Substitutions in a nanobody against a Dysgonomonas stress-response A/B barrel protein

A phenylalanine on a β-strand, flanked by acidic residues, marked the site examined on the stress-response A/B barrel domain-containing protein from Dysgonomonas. The site also took in a neighbouring helical surface, and the binder was a 125-residue nanobody. All structures and binding outcomes described here were computed, and none was measured.

Target sequence: MKNLILLILLFLPLYACSDKSKQEKKEAESTNTNIRHVVVFNLKHELDDPKTAKFLEEGKERLTAIPEVKNFQVFRQVSKKTNFNFCFYMEFADSTAYKTYNDNPEHVKFVKERWETEVSDFMEIDLENYK

Starting nanobody sequence: QVQLVESGGGSVQAGGSLRLSCAASGSIDDLYAMGWFRQAPGKEREGVAALKVDGPYRYYANSVKGRFTVSLDNAKNTVYLQMNSLKPEDTALYYCAALKLSYGMFRSPEYWDYWGQGTQVTVSA

Structure prediction before any mutation:
């Protein structure tokens, strides 16, 4: 009777500790990026122009290098529901990180050098979790 | 509920400069963009220059790029248009405009929510 109770107590703490650690890590990851910044846009270049691929690749490289930018992704918009062809997706921890990104000299430089010259039209959507 | 008041229009010889001002008041905390349009007699209203209120993005029509500069004074809620190297074809009624929703369609007047009454710019040869 004493040895069985001792074995049960030893296993319970290890199992509960392992499950709690995994759940806490998952919850911490989900709360580390509170803002999703979505930009749908068109380029002045044709879809098959090498300048199109270059813009998308360099945009990803340069903007991802900014410390506040998380989970940067490039998408093609594929539906008939809108005339925008491309999307940049990125995440920020909070509104302070977003503002720091927005004012960052490398972001400003990318906007002046590439966005203003090569993008014809765009729409910005900023998202947070509903609850 | 946004009021826009332009000033700084007038007459100038070709090659001259003018600076337009547009003071914004009312419910302005959520403005996305501000900018300038112009309309010459018998022509459609066209986008000249615009900026996002929060961020580095500026729009310029090809016809004014390198000659005109749009800027914002946040403390005064005032957008400016510095017009250098003016040409007779810049003669128009210039309108300030404001946009609340984040549509990046700065060339087209169709989506802009608020408009000033306009200020006349005349450039003589």
């Amino acid at each position: 009777m004493k040895n069985l109770i001792l074995l049960i107590l030893l296993f319970l703490p290890l199992y509960a500790c392992s499950d709690k650690s995994k759940q806490e890590k998952k919850e911490a990851e989900s709360t580390n990026t509170n803002i999703r910044h979505v930009v749908v846009f068109n380029l002045k270049h044709e879809l098959d122009d090498p300048k199109t691929a270059k813009f998308l690749e360099e945009g990803k490289e340069r903007l991802t290098a900014i410390p506040e930018v998380k989970n940067f992704q490039v998408f093609r918009q594929v539906s008939k529901k809108t005339n925008f062809n491309f999307c940049f997706y990125m995440e920020f921890a909070d509104s302070t990180a977003y503002k720091t990104y927005n004012d960052n000299p490398e972001h400003v430089k990318f906007v002046k050098e590439r966005w203003e010259t090569e993008v014809s039209d765009f729409m910005e959507i900023d998202l947070e979790n509903y609850k | 509920q946004v009021q826009l008041v332009e000033s700084g229009g007038g007459s100038v010889q070709a090659g001259g400069s003018l600076r337009l001002s547009c003071a914004a008041s009312g419910s302005i905390d959520d403005l996305y963009a501000m900018g300038w349009f112009r309309q010459a007699p018998g022509k459609e209203r066209e986008g000249v220059a615009a900026l996002k209120v929060d961020g580095p993005y500026r729009y310029y029509a090809n016809s004014v790029k390198g000659r005109f500069t749009v800027s914002l004074d946040n403390a005064k809620n005032t957008v400016y248009l510095q017009m250098n190297s003016l040409k007779p074809e810049d003669t128009a009624l210039y309108y300030c405009a404001a946009l609340k929703l984040s549509y990046g369609m700065f060339r087209s007047p169709e989506y802009w929510d608020y408009w000033g009454q306009g200020t006349q710019v005349t450039v003589s040869a």

Residues were numbered sequentially along each chain, without an antibody numbering scheme. In the starting model, the nanobody's CDR3 lay along the target strand from Ser120 to Glu124, which included that phenylalanine, Phe122. CDR2 covered the target's helical residues between Asn102 and Glu116, and both CDR1 and CDR2 reached the target's Glu124. Each trial made substitutions in the running best, initially the starting nanobody, and was compared with it.

The first trial, G104Y in CDR3, left computed binding about the same. The nanobody's Gly104 had formed a backbone-to-backbone hydrogen bond with the target's Phe122. Tyrosine kept that bond and also packed against Phe122. The position could therefore accommodate an aromatic ring, but the added contact brought no evident benefit, and glycine was retained.

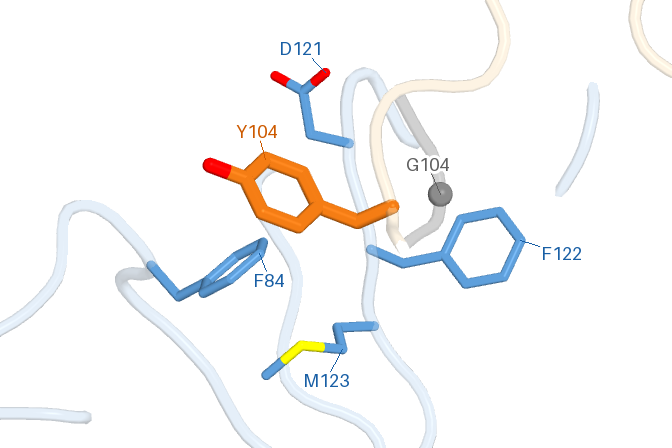
G104Y near the target's Phe84, Asp121, Phe122 and Met123, with the old side chain gray, the new one orange and target residues blue. The close-ups each come from a single predicted structure, whose polar contacts are dashed; a bond that most other predictions lack is treated as absent in the text.

P56D, in CDR2, was predicted to bind worse. Proline had packed against the target's His107, Val108 and Val111, whereas aspartate packed only against Val108, although the backbone hydrogen bond to the target's Lys112 survived. Hydrogen bonds from the nanobody's Asp54 to the target's Asn102, and from its Arg107 to the target's Ser120 backbone, also disappeared. A carboxylate was probably a poor replacement for a nonpolar ring on this largely hydrophobic patch.

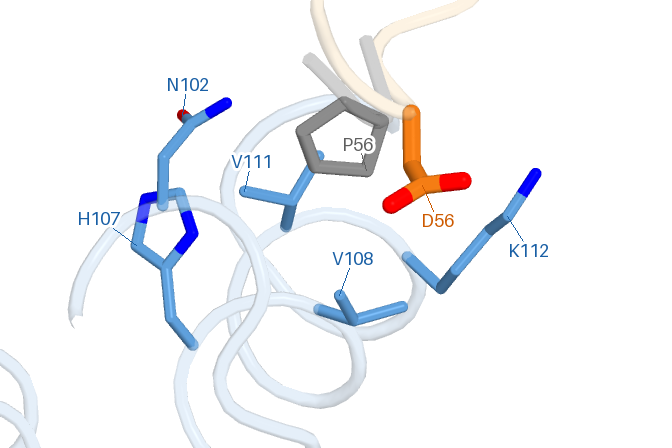
P56D with the target's Asn102, His107, Val108, Val111 and Lys112.

With G104L, computed binding went down sharply. The variant could not be placed reliably on the target, so the fate of the backbone bond to the target's Phe122 was unknown. Since tyrosine had been tolerated, size alone was not the explanation. Branched leucine may have fitted poorly where a flat ring could lie against the strand.

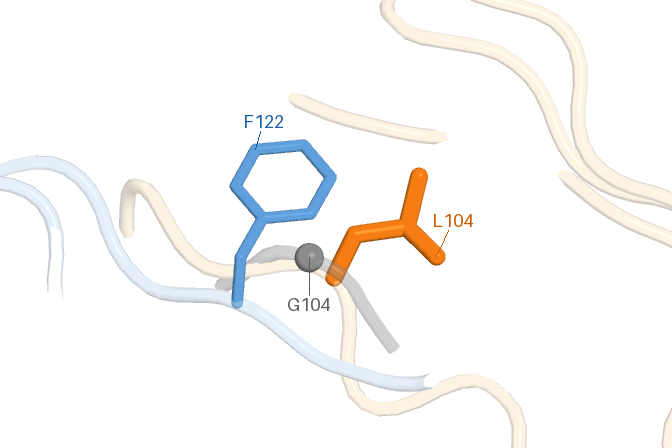
G104L beside the target's Phe122.

The CDR3 pair K100D and M105L scored about level with the running best and was not kept. Neither lysine nor aspartate at position 100 made a persistent contact with the target, and leucine packed against the target's Asp121 as methionine had. The nanobody's Tyr103 lost its packing on the target's Met123, without an apparent net cost.

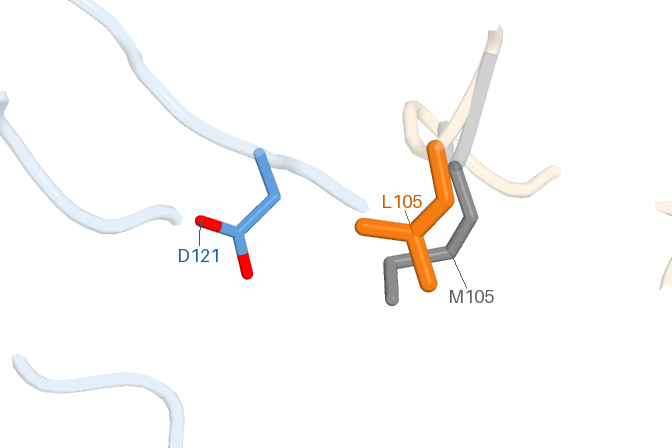
M105L beside the target's Asp121.

For Y32R, in CDR1, the predicted effect was strongly negative. Tyrosine had hydrogen-bonded to the target's Glu124, but arginine made no lasting contact, despite a charge that might have suited glutamate. The nanobody's Asp54 and Pro56 also lost hydrogen bonds to the target's Asn102 and Lys112, respectively. The rigid ring may have positioned its hydroxyl in a way that a flexible side chain could not imitate.

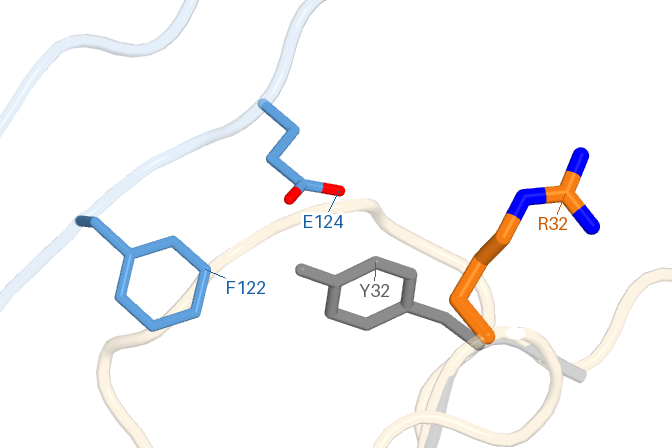
Y32R with the target's Phe122 and Glu124.

The K52E variant, altered in CDR2, was predicted to bind much worse. Lysine had packed against the target's Phe122 and formed a salt bridge with its Glu124, while the glutamate variant yielded no dependable binding geometry. The charge reversal presumably replaced attraction to Glu124 with repulsion.

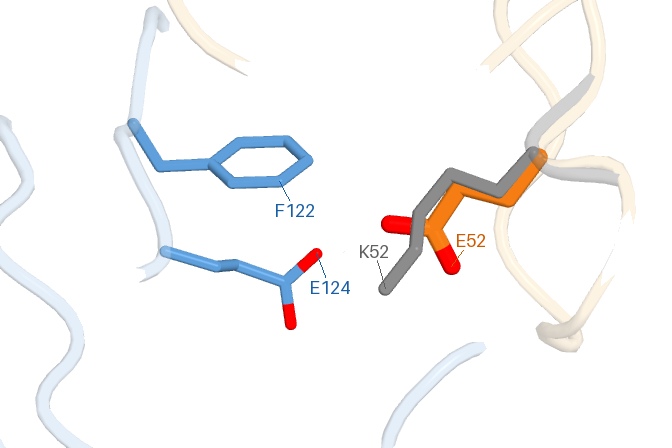
K52E, laid onto the earlier design's pose, with the target's Phe122 and Glu124.

G55L in CDR2, combined with Y103W in CDR3, scored far below the running best. Glycine had only grazed the target's Asn102, and tyrosine had packed against the target's Met123. No trustworthy complex emerged for the variant. Both substitutions added bulk and could have crowded the interface, but their effects could not be separated.

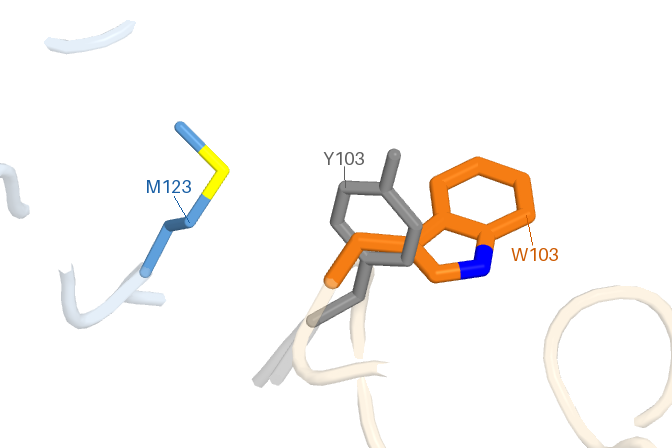
Y103W, laid onto the earlier design's pose, beside the target's Met123.

R58T, in CDR2, had no clear predicted effect. Arginine had placed a positive charge near the target's Lys112 while bonding through its backbone to the target's Glu116. Threonine removed the like-charge pairing, kept the backbone bond and added a side-chain hydrogen bond to Glu116. The nanobody's Asp54 lost a hydrogen bond to the target's Asn102, which may have offset those gains. Arginine stayed.

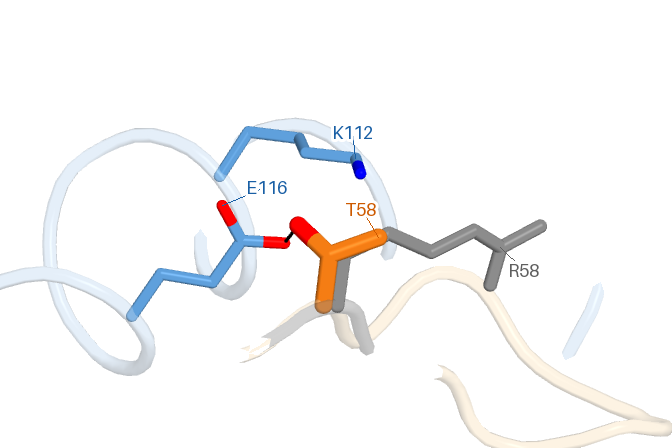
R58T with the target's Lys112 and Glu116.

When R58V was paired with F106T in CDR3, computed binding went down steeply. The model gave no reliable placement to compare with arginine's bond to the target's Glu116 or phenylalanine's slight contact with the target's Phe122. Valine lacked the hydroxyl of the similarly shaped, tolerated threonine, but removing the ring at position 106 might equally have disturbed CDR3. Neither explanation was tested alone.

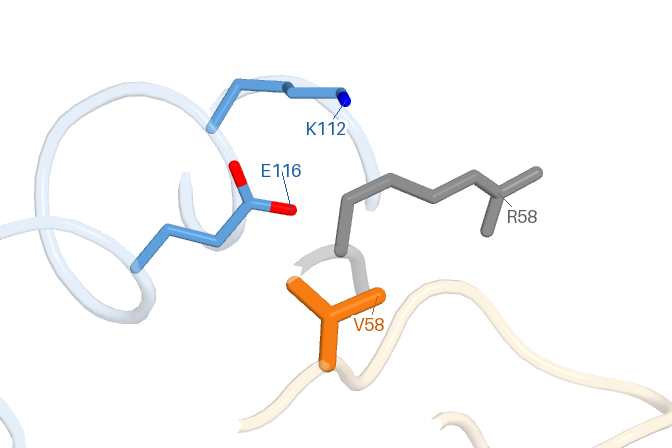
R58V with the target's Lys112 and Glu116.

Y57F, in CDR2, was predicted to bind better and became the running best. Phenylalanine packed against the same target residues as tyrosine: Val111, Trp115, Glu116 and Phe122. The nanobody's Arg107 lost its hydrogen bond to the target's Ser120 backbone, so the contacts did not explain the gain. Plausibly, this mostly nonpolar pocket favored a ring without a hydroxyl that had to shed water on binding.

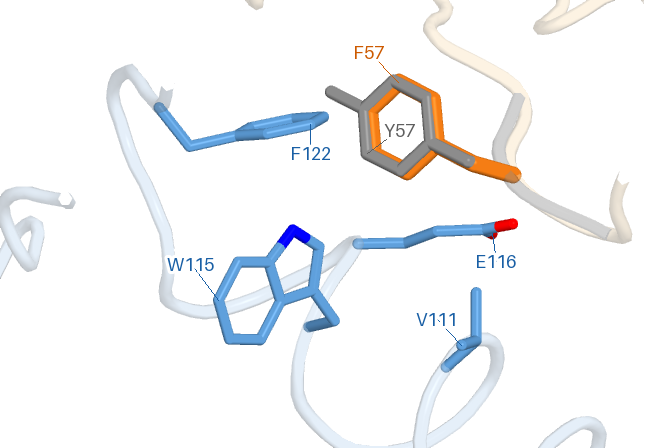
Y57F among the target's Val111, Trp115, Glu116 and Phe122.

Y32A, made on the Phe57 background, scored far below the running best. In that design, tyrosine both hydrogen-bonded to and packed against the target's Glu124, and alanine did neither. The nanobody's Ser102 exchanged a hydrogen bond to the Glu124 backbone for one to its side chain, which evidently did not compensate. As with arginine, the result suggested a need for tyrosine's ring, its hydroxyl or both.

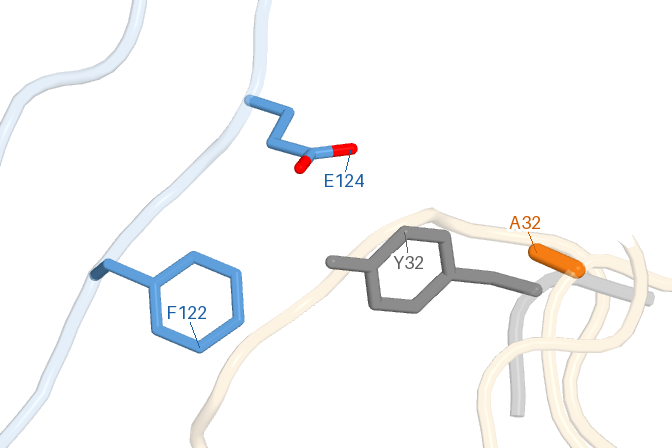
Y32A with the target's Phe122 and Glu124.

The predicted effect of G55P together with F57M was strongly negative. The new proline packed against the target's Asn102 and His107, and methionine met the same residues as phenylalanine had. The nanobody's Arg58 and Arg107 even gained salt bridges to the target's Glu116 and Asp121, respectively, and its Lys52 gained packing on the target's Phe122. However, the nanobody's Pro56 lost its packing on the target's His107, Val108 and Val111. Consecutive prolines may have reshaped CDR2, although the loss of the aromatic ring could also have contributed.

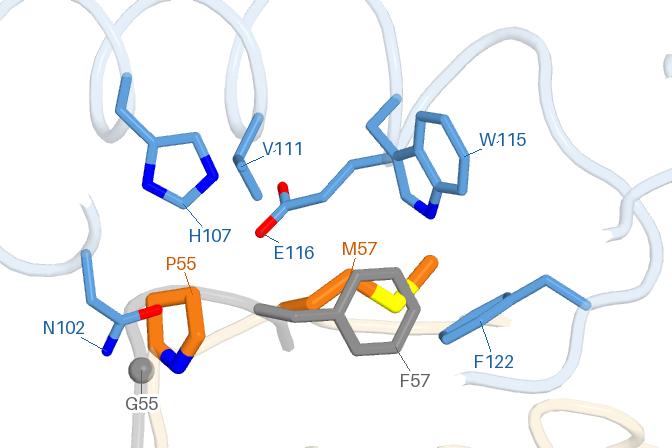
G55P and F57M with the target's Asn102, His107, Val111, Trp115, Glu116 and Phe122.

With R58E and M105Y, computed binding went up, and both were carried forward alongside Y57F as the running best. Glutamate turned the like-charge pairing with the target's Lys112 into a salt bridge and kept the backbone bond to the target's Glu116. Tyrosine packed against the target's Asp121, as methionine had. Elsewhere, the nanobody's Gly55 gained a backbone hydrogen bond to the target's Asn102, and its Tyr103 gained packing on the target's Phe84 and Phe122. The nanobody lost its Asp54 side-chain bond to Asn102, its Pro56 backbone bond to Lys112 and its Phe106 packing on Phe122. Charge complementarity was a plausible reason for the improvement, but neither substitution was isolated.

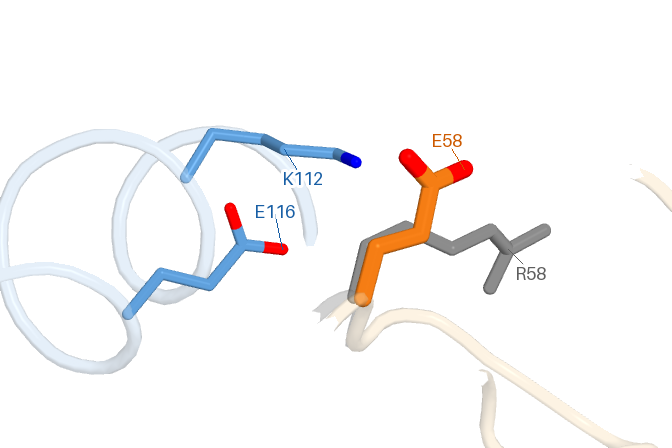
R58E with the target's Lys112 and Glu116.

G55N was predicted to bind much worse. Glycine's backbone had been hydrogen-bonded to the target's Asn102, and with asparagine the binding arrangement became uncertain. Every variant that replaced this glycine had fared badly, and here the substitution stood alone. The loop probably needed glycine's small size or its unusual freedom of backbone angles.

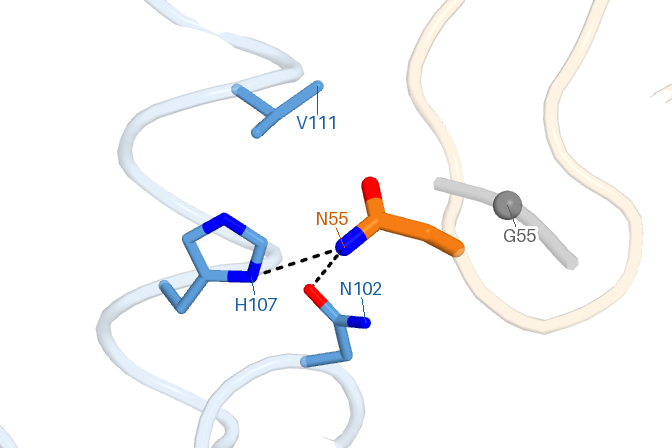
G55N near the target's Asn102, His107 and Val111.

Y32D sent computed binding far down. Tyrosine's hydrogen bond and packing with the target's Glu124 gave way to a model with no well-defined interface. Repulsion between the carboxylates may have contributed, but arginine and alanine had also done poorly, so the loss of tyrosine itself was the likelier common cause.

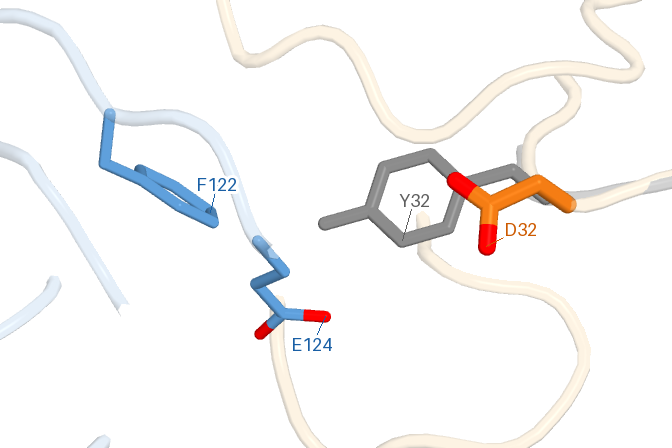
Y32D with the target's Phe122 and Glu124.

The CDR2 pair D54N and P56H scored far below the running best. Aspartate had bonded through its backbone to the target's Asn102, and proline had packed against the target's His107, Val108 and Val111. The variant could not be positioned with confidence. The result was consistent with the preference for proline suggested by P56D, although a contribution from D54N could not be excluded.

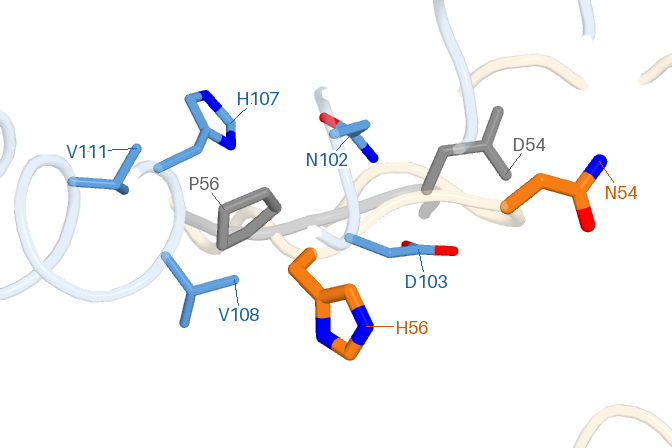
D54N and P56H with the target's Asn102, Asp103, His107, Val108 and Val111.

For D54E, the predicted effect was negative. Glutamate made no persistent target contact, and the backbone hydrogen bonds from nanobody positions 54 and 55 to the target's Asn102 both disappeared. Because the charge was unchanged, the longer side chain may have altered the local shape of the loop.

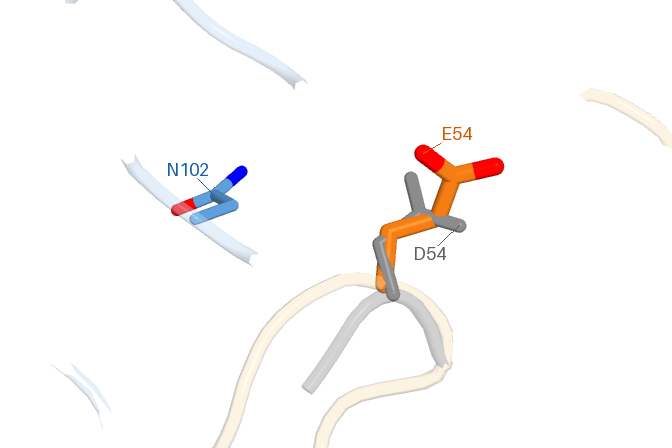
D54E beside the target's Asn102.

The best design overall carried Y57F, R58E and M105Y. It was predicted to bind better than the starting nanobody, and its interface was modelled with confidence.

Final nanobody sequence: QVQLVESGGGSVQAGGSLRLSCAASGSIDDLYAMGWFRQAPGKEREGVAALKVDGPFEYYANSVKGRFTVSLDNAKNTVYLQMNSLKPEDTALYYCAALKLSYGYFRSPEYWDYWGQGTQVTVSA

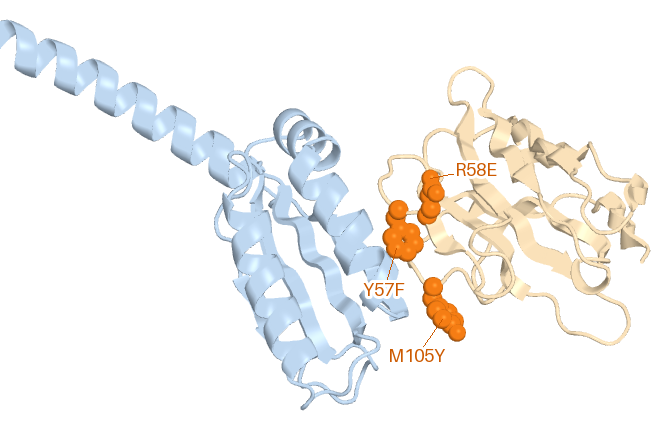
The whole final complex, with the target pale blue, the nanobody pale orange and side chains that differ from the start as orange spheres.

Along the target's strand, the predictions favored a nanobody with Tyr32 to hydrogen-bond and pack against Glu124, and a positive Lys52 to pair with the same glutamate. In CDR3, Ser102 and Gly104 made backbone bonds to the target's Glu124 and Phe122, while Tyr103 packed against the target's Phe84, Phe122 and Met123. Position 104 accepted glycine or tyrosine, and methionine, leucine and tyrosine at position 105 all packed against the target's Asp121.

On the helical surface, the predictions favored a CDR2 with a short Asp54 and a Gly55 presenting their backbones to the target's Asn102, and a nonpolar Pro56 against the target's His107, Val108 and Val111. They preferred phenylalanine to tyrosine at position 57, in the pocket lined by the target's Val111, Trp115, Glu116 and Phe122. Glutamate at position 58 complemented the target's Lys112, although its benefit was seen only together with Tyr105. The predictions argued against replacing the nanobody's Tyr32 or Gly55, lengthening Asp54, placing an acid at position 52 or 56, or putting leucine at position 104.